The site on this target, a DUF2171 domain-containing protein from Microvirga, mixes charged and nonpolar side chains across strands, helices and a glycine-rich tail. An antibody Fv has to cover that surface while compensating any polar groups it takes away from water. All structures and binding outcomes here are computed predictions, not measurements.

Target: MINLDKIHKGMDVVTSDDHRLGTVREVMEHVLFLNDVEAVSEFNKTSVPMIWIIGIDDAVRLAKSREQVEKEWHAGPRSGL

Starting design: VH: EVKLVESGGGLVKPGGSLKLSCAASGFNFENVLLSWVRQTADKRLEWVASIAVFDYKSYSGSVKGRFTISRDIARNILYLQMSSLRSEDTAMYYCARTDFDDPESEHWGQGTLVTVSS VL: DVVVTQTPLSLPVSLGDQASISCRSSEVELDDDGKPFLEWYLQKPGQSPKLLIYKISNRAPGVPDRFSGSGSGTDFTLKISRVEAEDLGVYYCFDGLLSSRKFGGGTKLEIK

Numbering is sequential along each chain and follows no antibody scheme. Each trial modifies the working design, the best one so far.

## Trial 1: CDR-H3 and CDR-L3

With heavy-chain E106D and light-chain R101L, the modelled interaction gets weaker. One replacement shortens an acid and the other removes a positive charge. Neither the starting design nor the variant is placed reliably on the target, so contacts cannot explain the result.

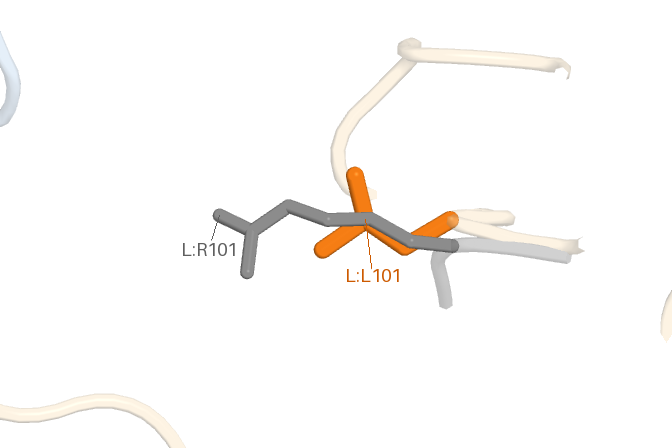
Light-chain R101L, with the old side chain gray and the new one orange; target residues, blue in close-ups, are too distant to appear here. These views use one predicted model apiece and draw its polar contacts as dashes; the description keeps to bonds found in a majority of the models.

## Trial 2: CDR-H2 and CDR-L3

Heavy-chain S50D with light-chain F94M and L98P makes the Fv less likely to bind, by the model. These add a charge, remove an aromatic ring and constrain a backbone, but the pose remains uncertain.

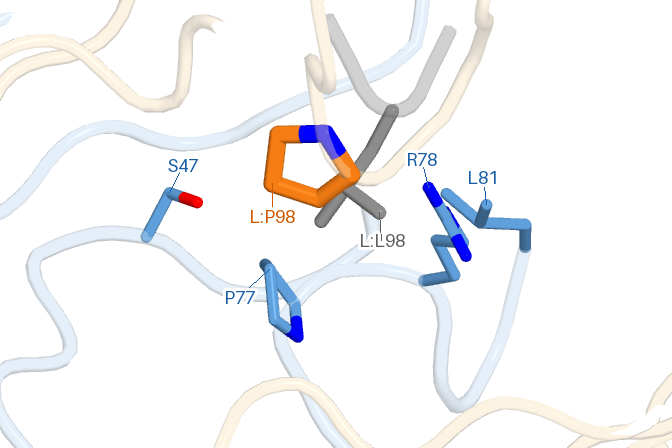
Light-chain L98P with target S47, P77, R78 and L81, the old binder overlaid on the new pose.

## Trial 3: Two tryptophans

Heavy-chain Y56W and light-chain R101W weaken the modelled interaction. Large rings in CDR-H2 and CDR-L3 offer more surface to bury, yet no dependable binding arrangement emerges.

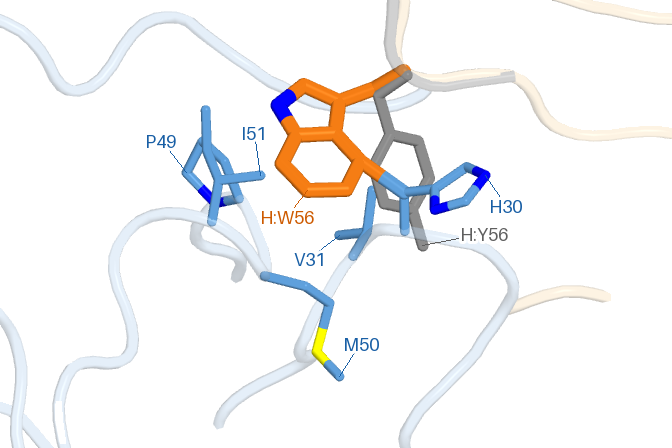
Heavy-chain Y56W with target H30, M50 and I51, the old binder overlaid on the new pose.

## Trial 4: Within CDR-L1

Light-chain D32N and F37L leave the modelled interaction about the same. Neutralizing the acid and removing the ring does not settle the pose, and the starting design is retained.

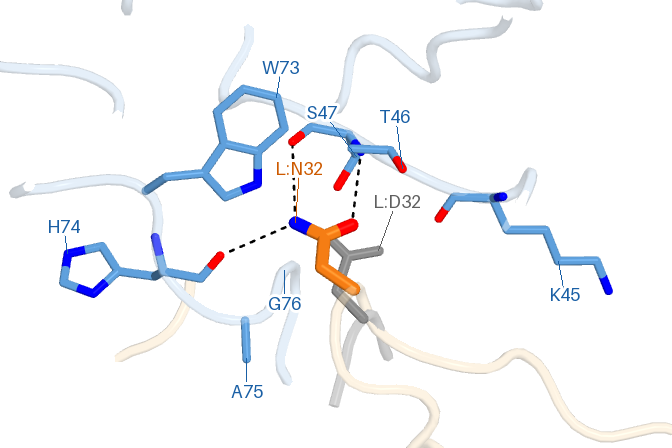
Light-chain D32N with target K45 to S47 and W73 to G76.

## Trial 5: Three leucines

With heavy-chain F54L and light-chain F37L and R101L, the Fv is less likely to bind, by the model. Leucine takes the place of two rings and a charge, again without trustworthy contacts to interpret.

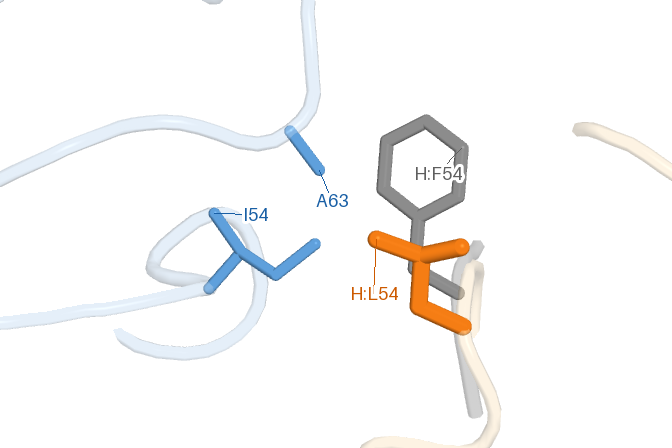
Heavy-chain F54L with target I54 and A63, the old binder overlaid on the new pose.

## Trial 6: Two prolines

Light-chain D32P and L98P strengthen the modelled interaction, and this variant becomes the working design. The pose is now well defined. In CDR-L1, P32 accepts a backbone hydrogen bond from target R25 and rests against target E26 and F33. In CDR-L3, P98 meets target M28 and E29.

Proline restricts the backbone and may hold these loops in shapes that suit the target's strands. Neither replacement is tested alone, and trial 2 shows that L98P does not guarantee a gain.

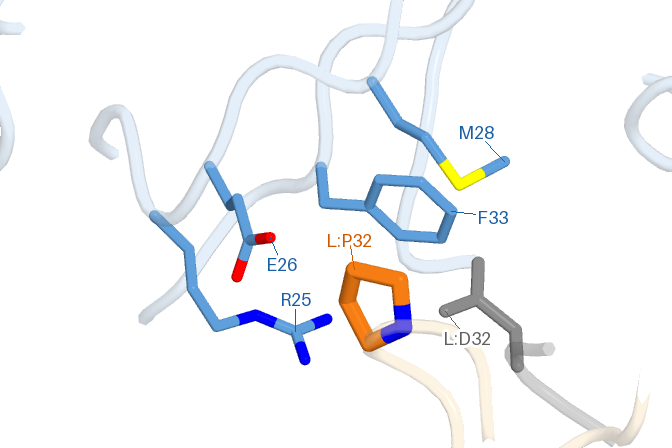
Light-chain D32P with target R25, E26, M28 and F33, the old binder overlaid on the new pose.

## Trial 7: Two valines and a glutamine

Heavy-chain E30V and Y56Q with light-chain L30V make binding more likely, by the model, and all are carried forward. In CDR-H1, V30 lies against target I51, which the glutamate only grazes. In CDR-H2, Q56 keeps the tyrosine's contacts with target L4 and E29 and adds a hydrogen bond to the E29 backbone. Light-chain position 30 has no lasting contact either way.

Elsewhere, heavy-chain N31 reaches target I51, light-chain D31 meets target M28, and light-chain Y41 hydrogen-bonds to target S79. A nonpolar neighbour for I51 and the added hydrogen bonds could both contribute.

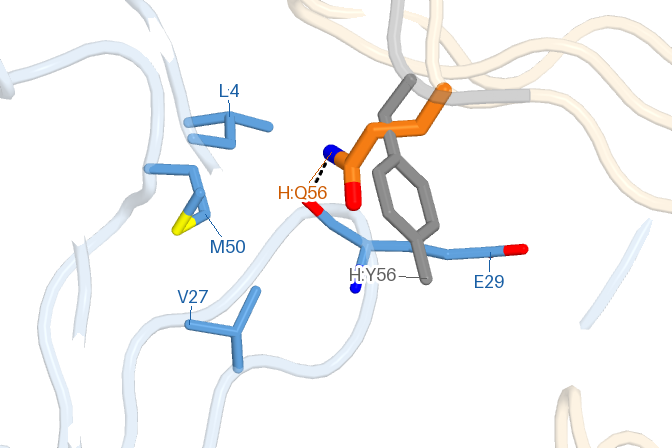
Heavy-chain Y56Q with target L4, V27, E29 and M50.

## Trial 8: Aromatics in the third loops

With heavy-chain F100Y and light-chain R101F, the modelled interaction gets much weaker, and the pose becomes uncertain. In the working design, F100 sits among target H30, P49, H74, G76 and P77, while R101 forms a salt bridge with target E29 and hydrogen-bonds to the target G80 backbone. Phenylalanine can supply neither polar link, and the tyrosine hydroxyl may fit poorly. Either could explain the loss.

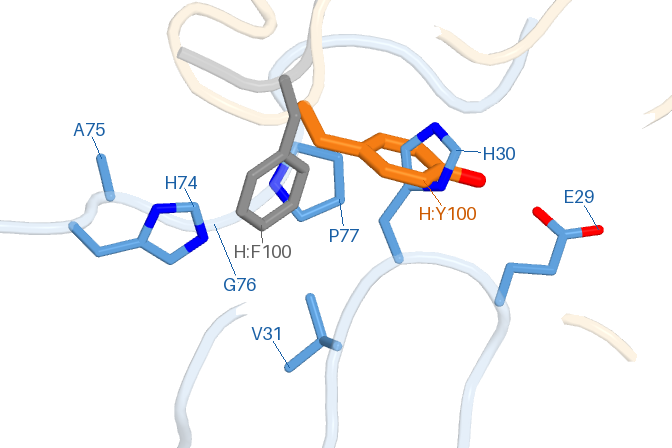
Heavy-chain F100Y overlaid on the earlier pose, with target H30 and H74 to P77.

## Trial 9: CDR-H1 and CDR-H2

Heavy-chain L33N and F54V make the Fv far less likely to bind, by the model, and it can no longer be placed reliably. L33 normally touches target H30, G80 and L81, and F54 covers the hydrophobic cluster of target I2, L4, M50 and I51. A polar amide and a small valine probably fill these places poorly.

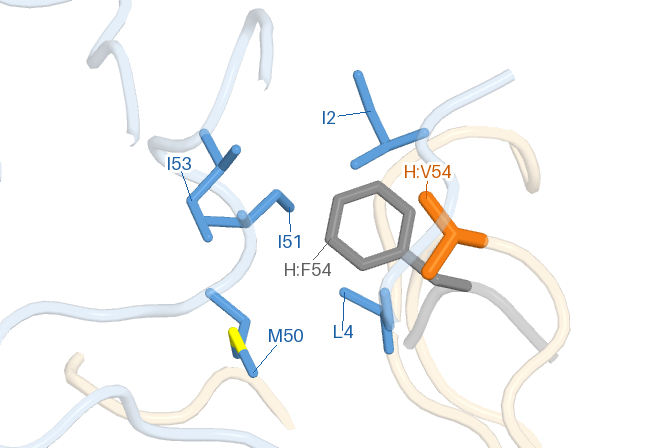
Heavy-chain F54V with target I2, L4, M50, I51 and I53.

## Trial 10: Aromatics in the second loops

Heavy-chain Q56Y and light-chain K55W weaken the modelled interaction. The restored tyrosine still touches target L4 and E29 but loses the hydrogen bond to the E29 backbone. Tryptophan trades the lysine's bond to the target P77 backbone for packing against target R78. Heavy-chain V53 gains target M50, while light-chain F37 loses target G80. The new packing apparently does not repay the lost hydrogen bonds.

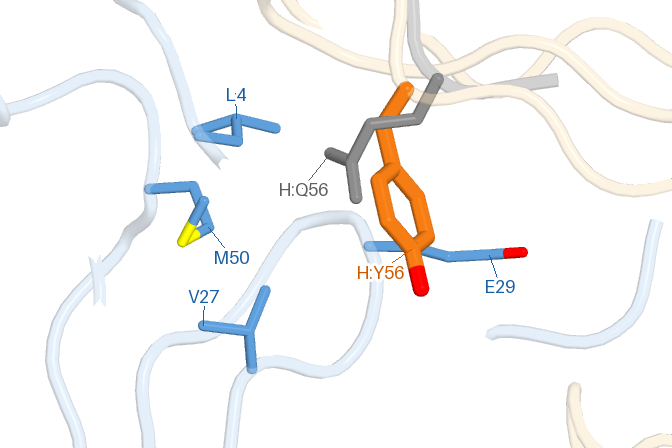
Heavy-chain Q56Y with target L4, V27, E29 and M50.

## Trial 11: The CDR-L1 aspartates

With light-chain D31Y and D33N, binding is less likely, by the model. Y31 extends the aspartate's contact with target M28 to target F33 and P77. N33 still touches target F33 but gives up a salt bridge to target R25 and a hydrogen bond to target T46. Those polar losses may outweigh the added packing, which also includes heavy-chain P103 on target R78.

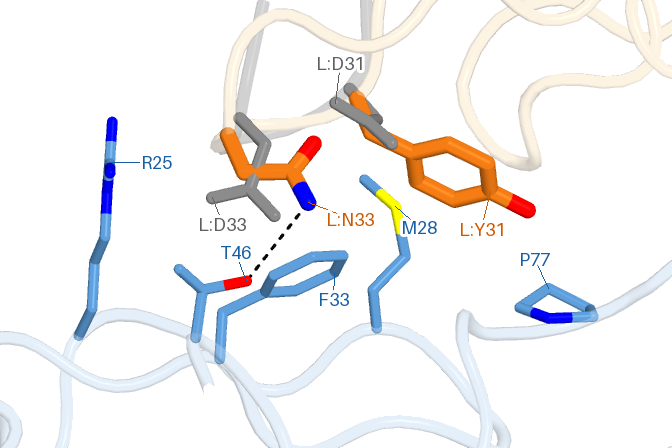
Light-chain D31Y and D33N with target R25, M28, F33, T46 and P77.

## Trial 12: Around the target's tail

Heavy-chain T98V with light-chain G96A and R101K gives a weaker modelled interaction. V98 contacts target R78 in place of the threonine's S79 and L81, and A96 sits more firmly against target G80. K101 keeps the arginine's links to target E29 and G80 and adds packing and a backbone hydrogen bond at target L81.

Heavy-chain W47 and S50 also bond to that backbone, but heavy-chain V37 loses L81, light-chain P32 loses its bond to target R25, and light-chain F37 loses target S79. The tail may be seated less well despite the extra hydrogen bonds.

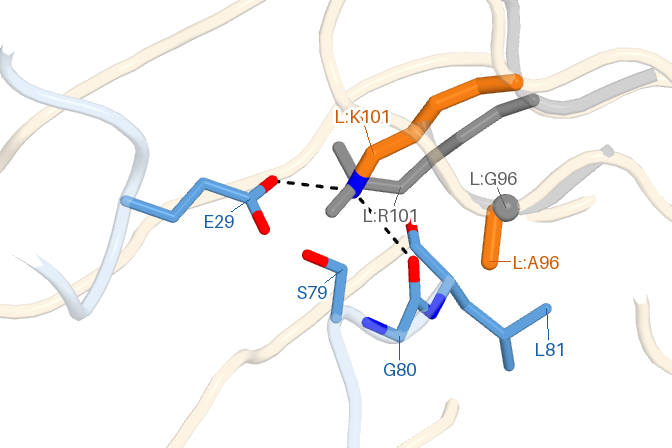
Light-chain R101K and G96A with target E29, S79, G80 and L81.

## Trial 13: CDR-H1 and CDR-L2

Heavy-chain S35W with light-chain K55M and P61R makes binding far less likely, by the model, leaving no dependable pose. S35 adjoins target L81, where tryptophan may have no room. Methionine cannot reproduce the lysine's hydrogen bond to the target P77 backbone, and R61 would put a like charge near target R78, which the proline just brushes.

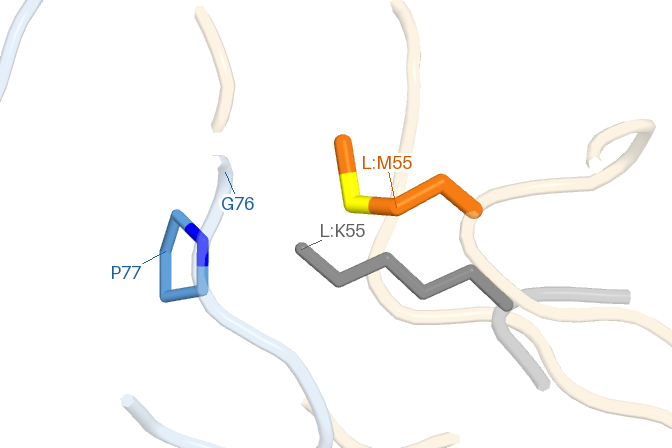
Light-chain K55M with target G76 and P77.

## Trial 14: Two lysines

With heavy-chain F54K and light-chain P98K, the modelled interaction gets far weaker and the placement becomes unreliable. Charges replace the ring covering target I2, L4, M50 and I51 and the proline beside target M28 and E29. Together with trial 9, this suggests that heavy-chain position 54 needs a large nonpolar side chain, though neither trial isolates it.

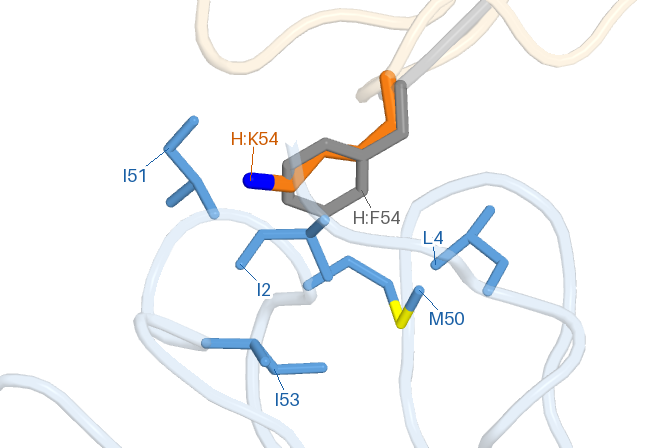
Heavy-chain F54K with target I2, L4, M50, I51 and I53.

## Trial 15: Branched side chains

Heavy-chain L33V and T98I leave the Fv much less likely to bind, by the model, with its pose unresolved. Both original residues touch target L81, with L33 also meeting target H30 and G80, and T98 meeting target S79. Since both replacements are hydrophobic, nonpolar character alone seems insufficient here, and shape probably matters.

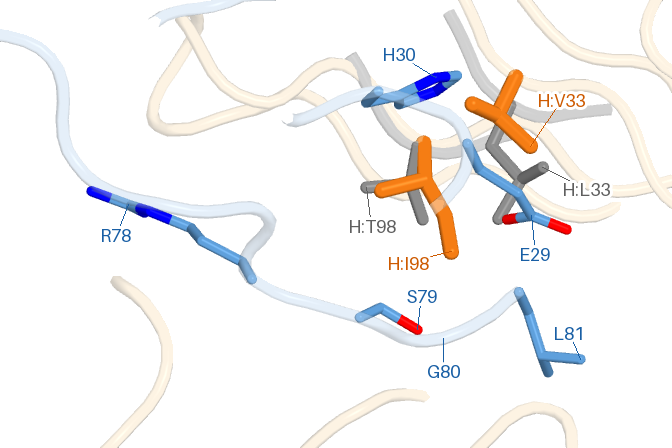
Heavy-chain L33V and T98I overlaid on the earlier pose, with target E29, H30 and R78 to L81.

## Trial 16: Size and charge in the third loops

Heavy-chain A96W and S105Q with light-chain R101L greatly weaken the modelled interaction, and no clear pose remains. A96 and S105 only skim target L81 and R78, respectively, so larger residues might crowd the tail. Leucine also cannot make the arginine's polar links to target E29 and G80.

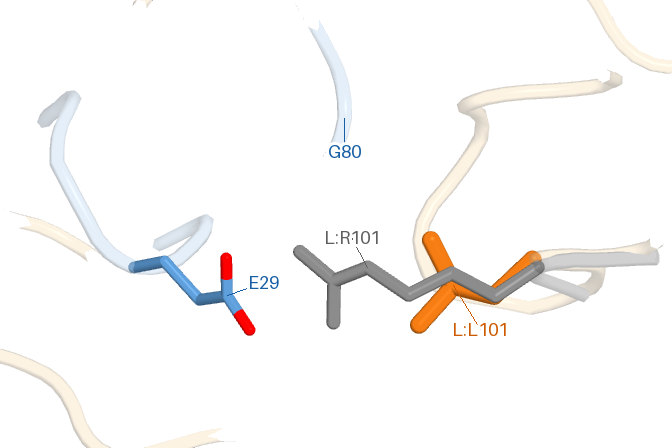
Light-chain R101L overlaid on the earlier pose, with target E29 and G80.

## Trial 17: CDR-H1 and CDR-L1

Heavy-chain V32S and light-chain D33E strengthen the modelled interaction, and both enter the working design. Where the valine hardly reaches target H30, S32 hydrogen-bonds to it through its backbone, as heavy-chain V53 now does too. E33 keeps its contact with target F33 and its hydrogen bond to target T46, and adds packing against T46.

The salt bridge to target R25 disappears, as do the contacts of heavy-chain S35 with target L81 and heavy-chain T98 with target S79. That bridge therefore looks dispensable, and the T46 bond may be the more important loss in trial 11.

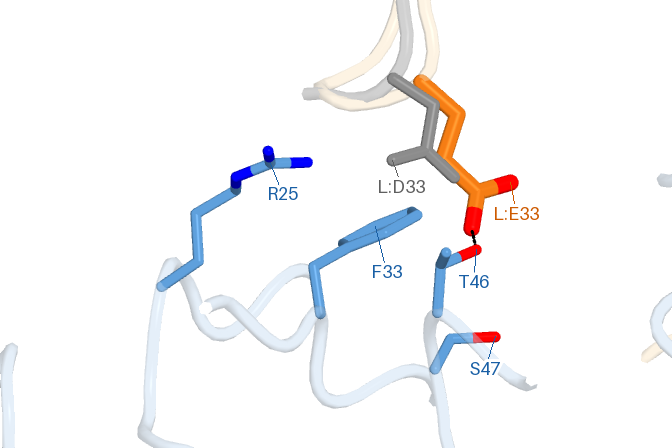
Light-chain D33E with target R25, F33, T46 and S47.

## Trial 18: CDR-H3 and CDR-L1

With heavy-chain E104D and S105T and light-chain E29H, the Fv is more likely to bind, by the model, and all are kept. None of these positions contacts the target consistently before or after, so direct contacts do not explain the gain. Heavy-chain S35, T98 and F100 regain target L81, S79 and H74, respectively, which suggests an indirect adjustment of the loops.

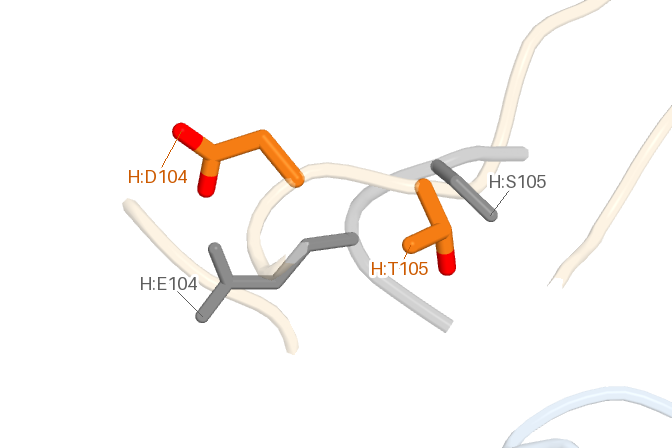
Heavy-chain E104D and S105T, with no target residue near enough to draw.

## The resulting design

The trial 18 variant is the best overall, with a confidently predicted interface and a far stronger modelled interaction than the starting design. It carries heavy-chain E30V, V32S, Y56Q, E104D and S105T, and light-chain E29H, L30V, D32P, D33E and L98P.

Final design: VH: EVKLVESGGGLVKPGGSLKLSCAASGFNFVNSLLSWVRQTADKRLEWVASIAVFDQKSYSGSVKGRFTISRDIARNILYLQMSSLRSEDTAMYYCARTDFDDPDTEHWGQGTLVTVSS VL: DVVVTQTPLSLPVSLGDQASISCRSSEVHVDPEGKPFLEWYLQKPGQSPKLLIYKISNRAPGVPDRFSGSGSGTDFTLKISRVEAEDLGVYYCFDGLPSSRKFGGGTKLEIK

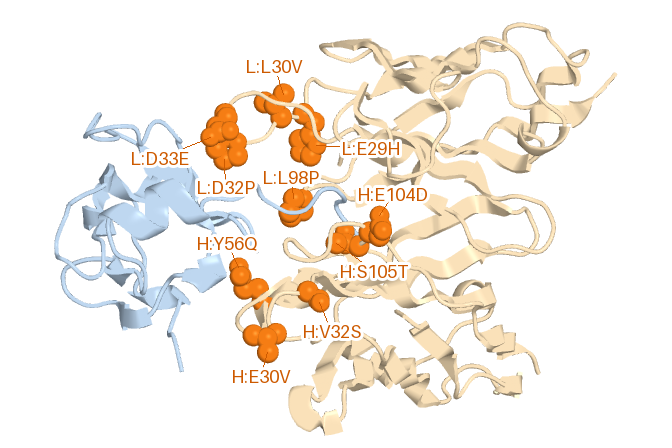
The final complex, with the target pale blue, the binder pale orange and side chains that differ from the start as orange spheres.

## What this target wants

Because every trial combines replacements, preferences at single positions are inferences. The predictions favor a close fit around the target's tail, with heavy-chain L33, S35, V37 and W108 and light-chain Y41 and F94 enclosing target L81. Beside it, target S79 rests against heavy-chain T98 and hydrogen-bonds to light-chain E39 and Y41. They also favor phenylalanine at heavy-chain 54, over the target's hydrophobic cluster, and at heavy-chain 100, against target H30 and H74 to P77.

The preferred polar partners are light-chain R101 for target E29 and the G80 backbone, heavy-chain Q56 for the target E29 backbone, light-chain E33 for target T46, and the backbones of heavy-chain S32 and V53 for target H30. Prolines at light-chain 32 and 98 suit the target's R25 to E29 stretch.

The predictions disfavor crowding or reshaping the pocket for the tail, shrinking or charging heavy-chain F54, making light-chain R101 nonpolar, and exchanging hydrogen bonds for aromatic bulk.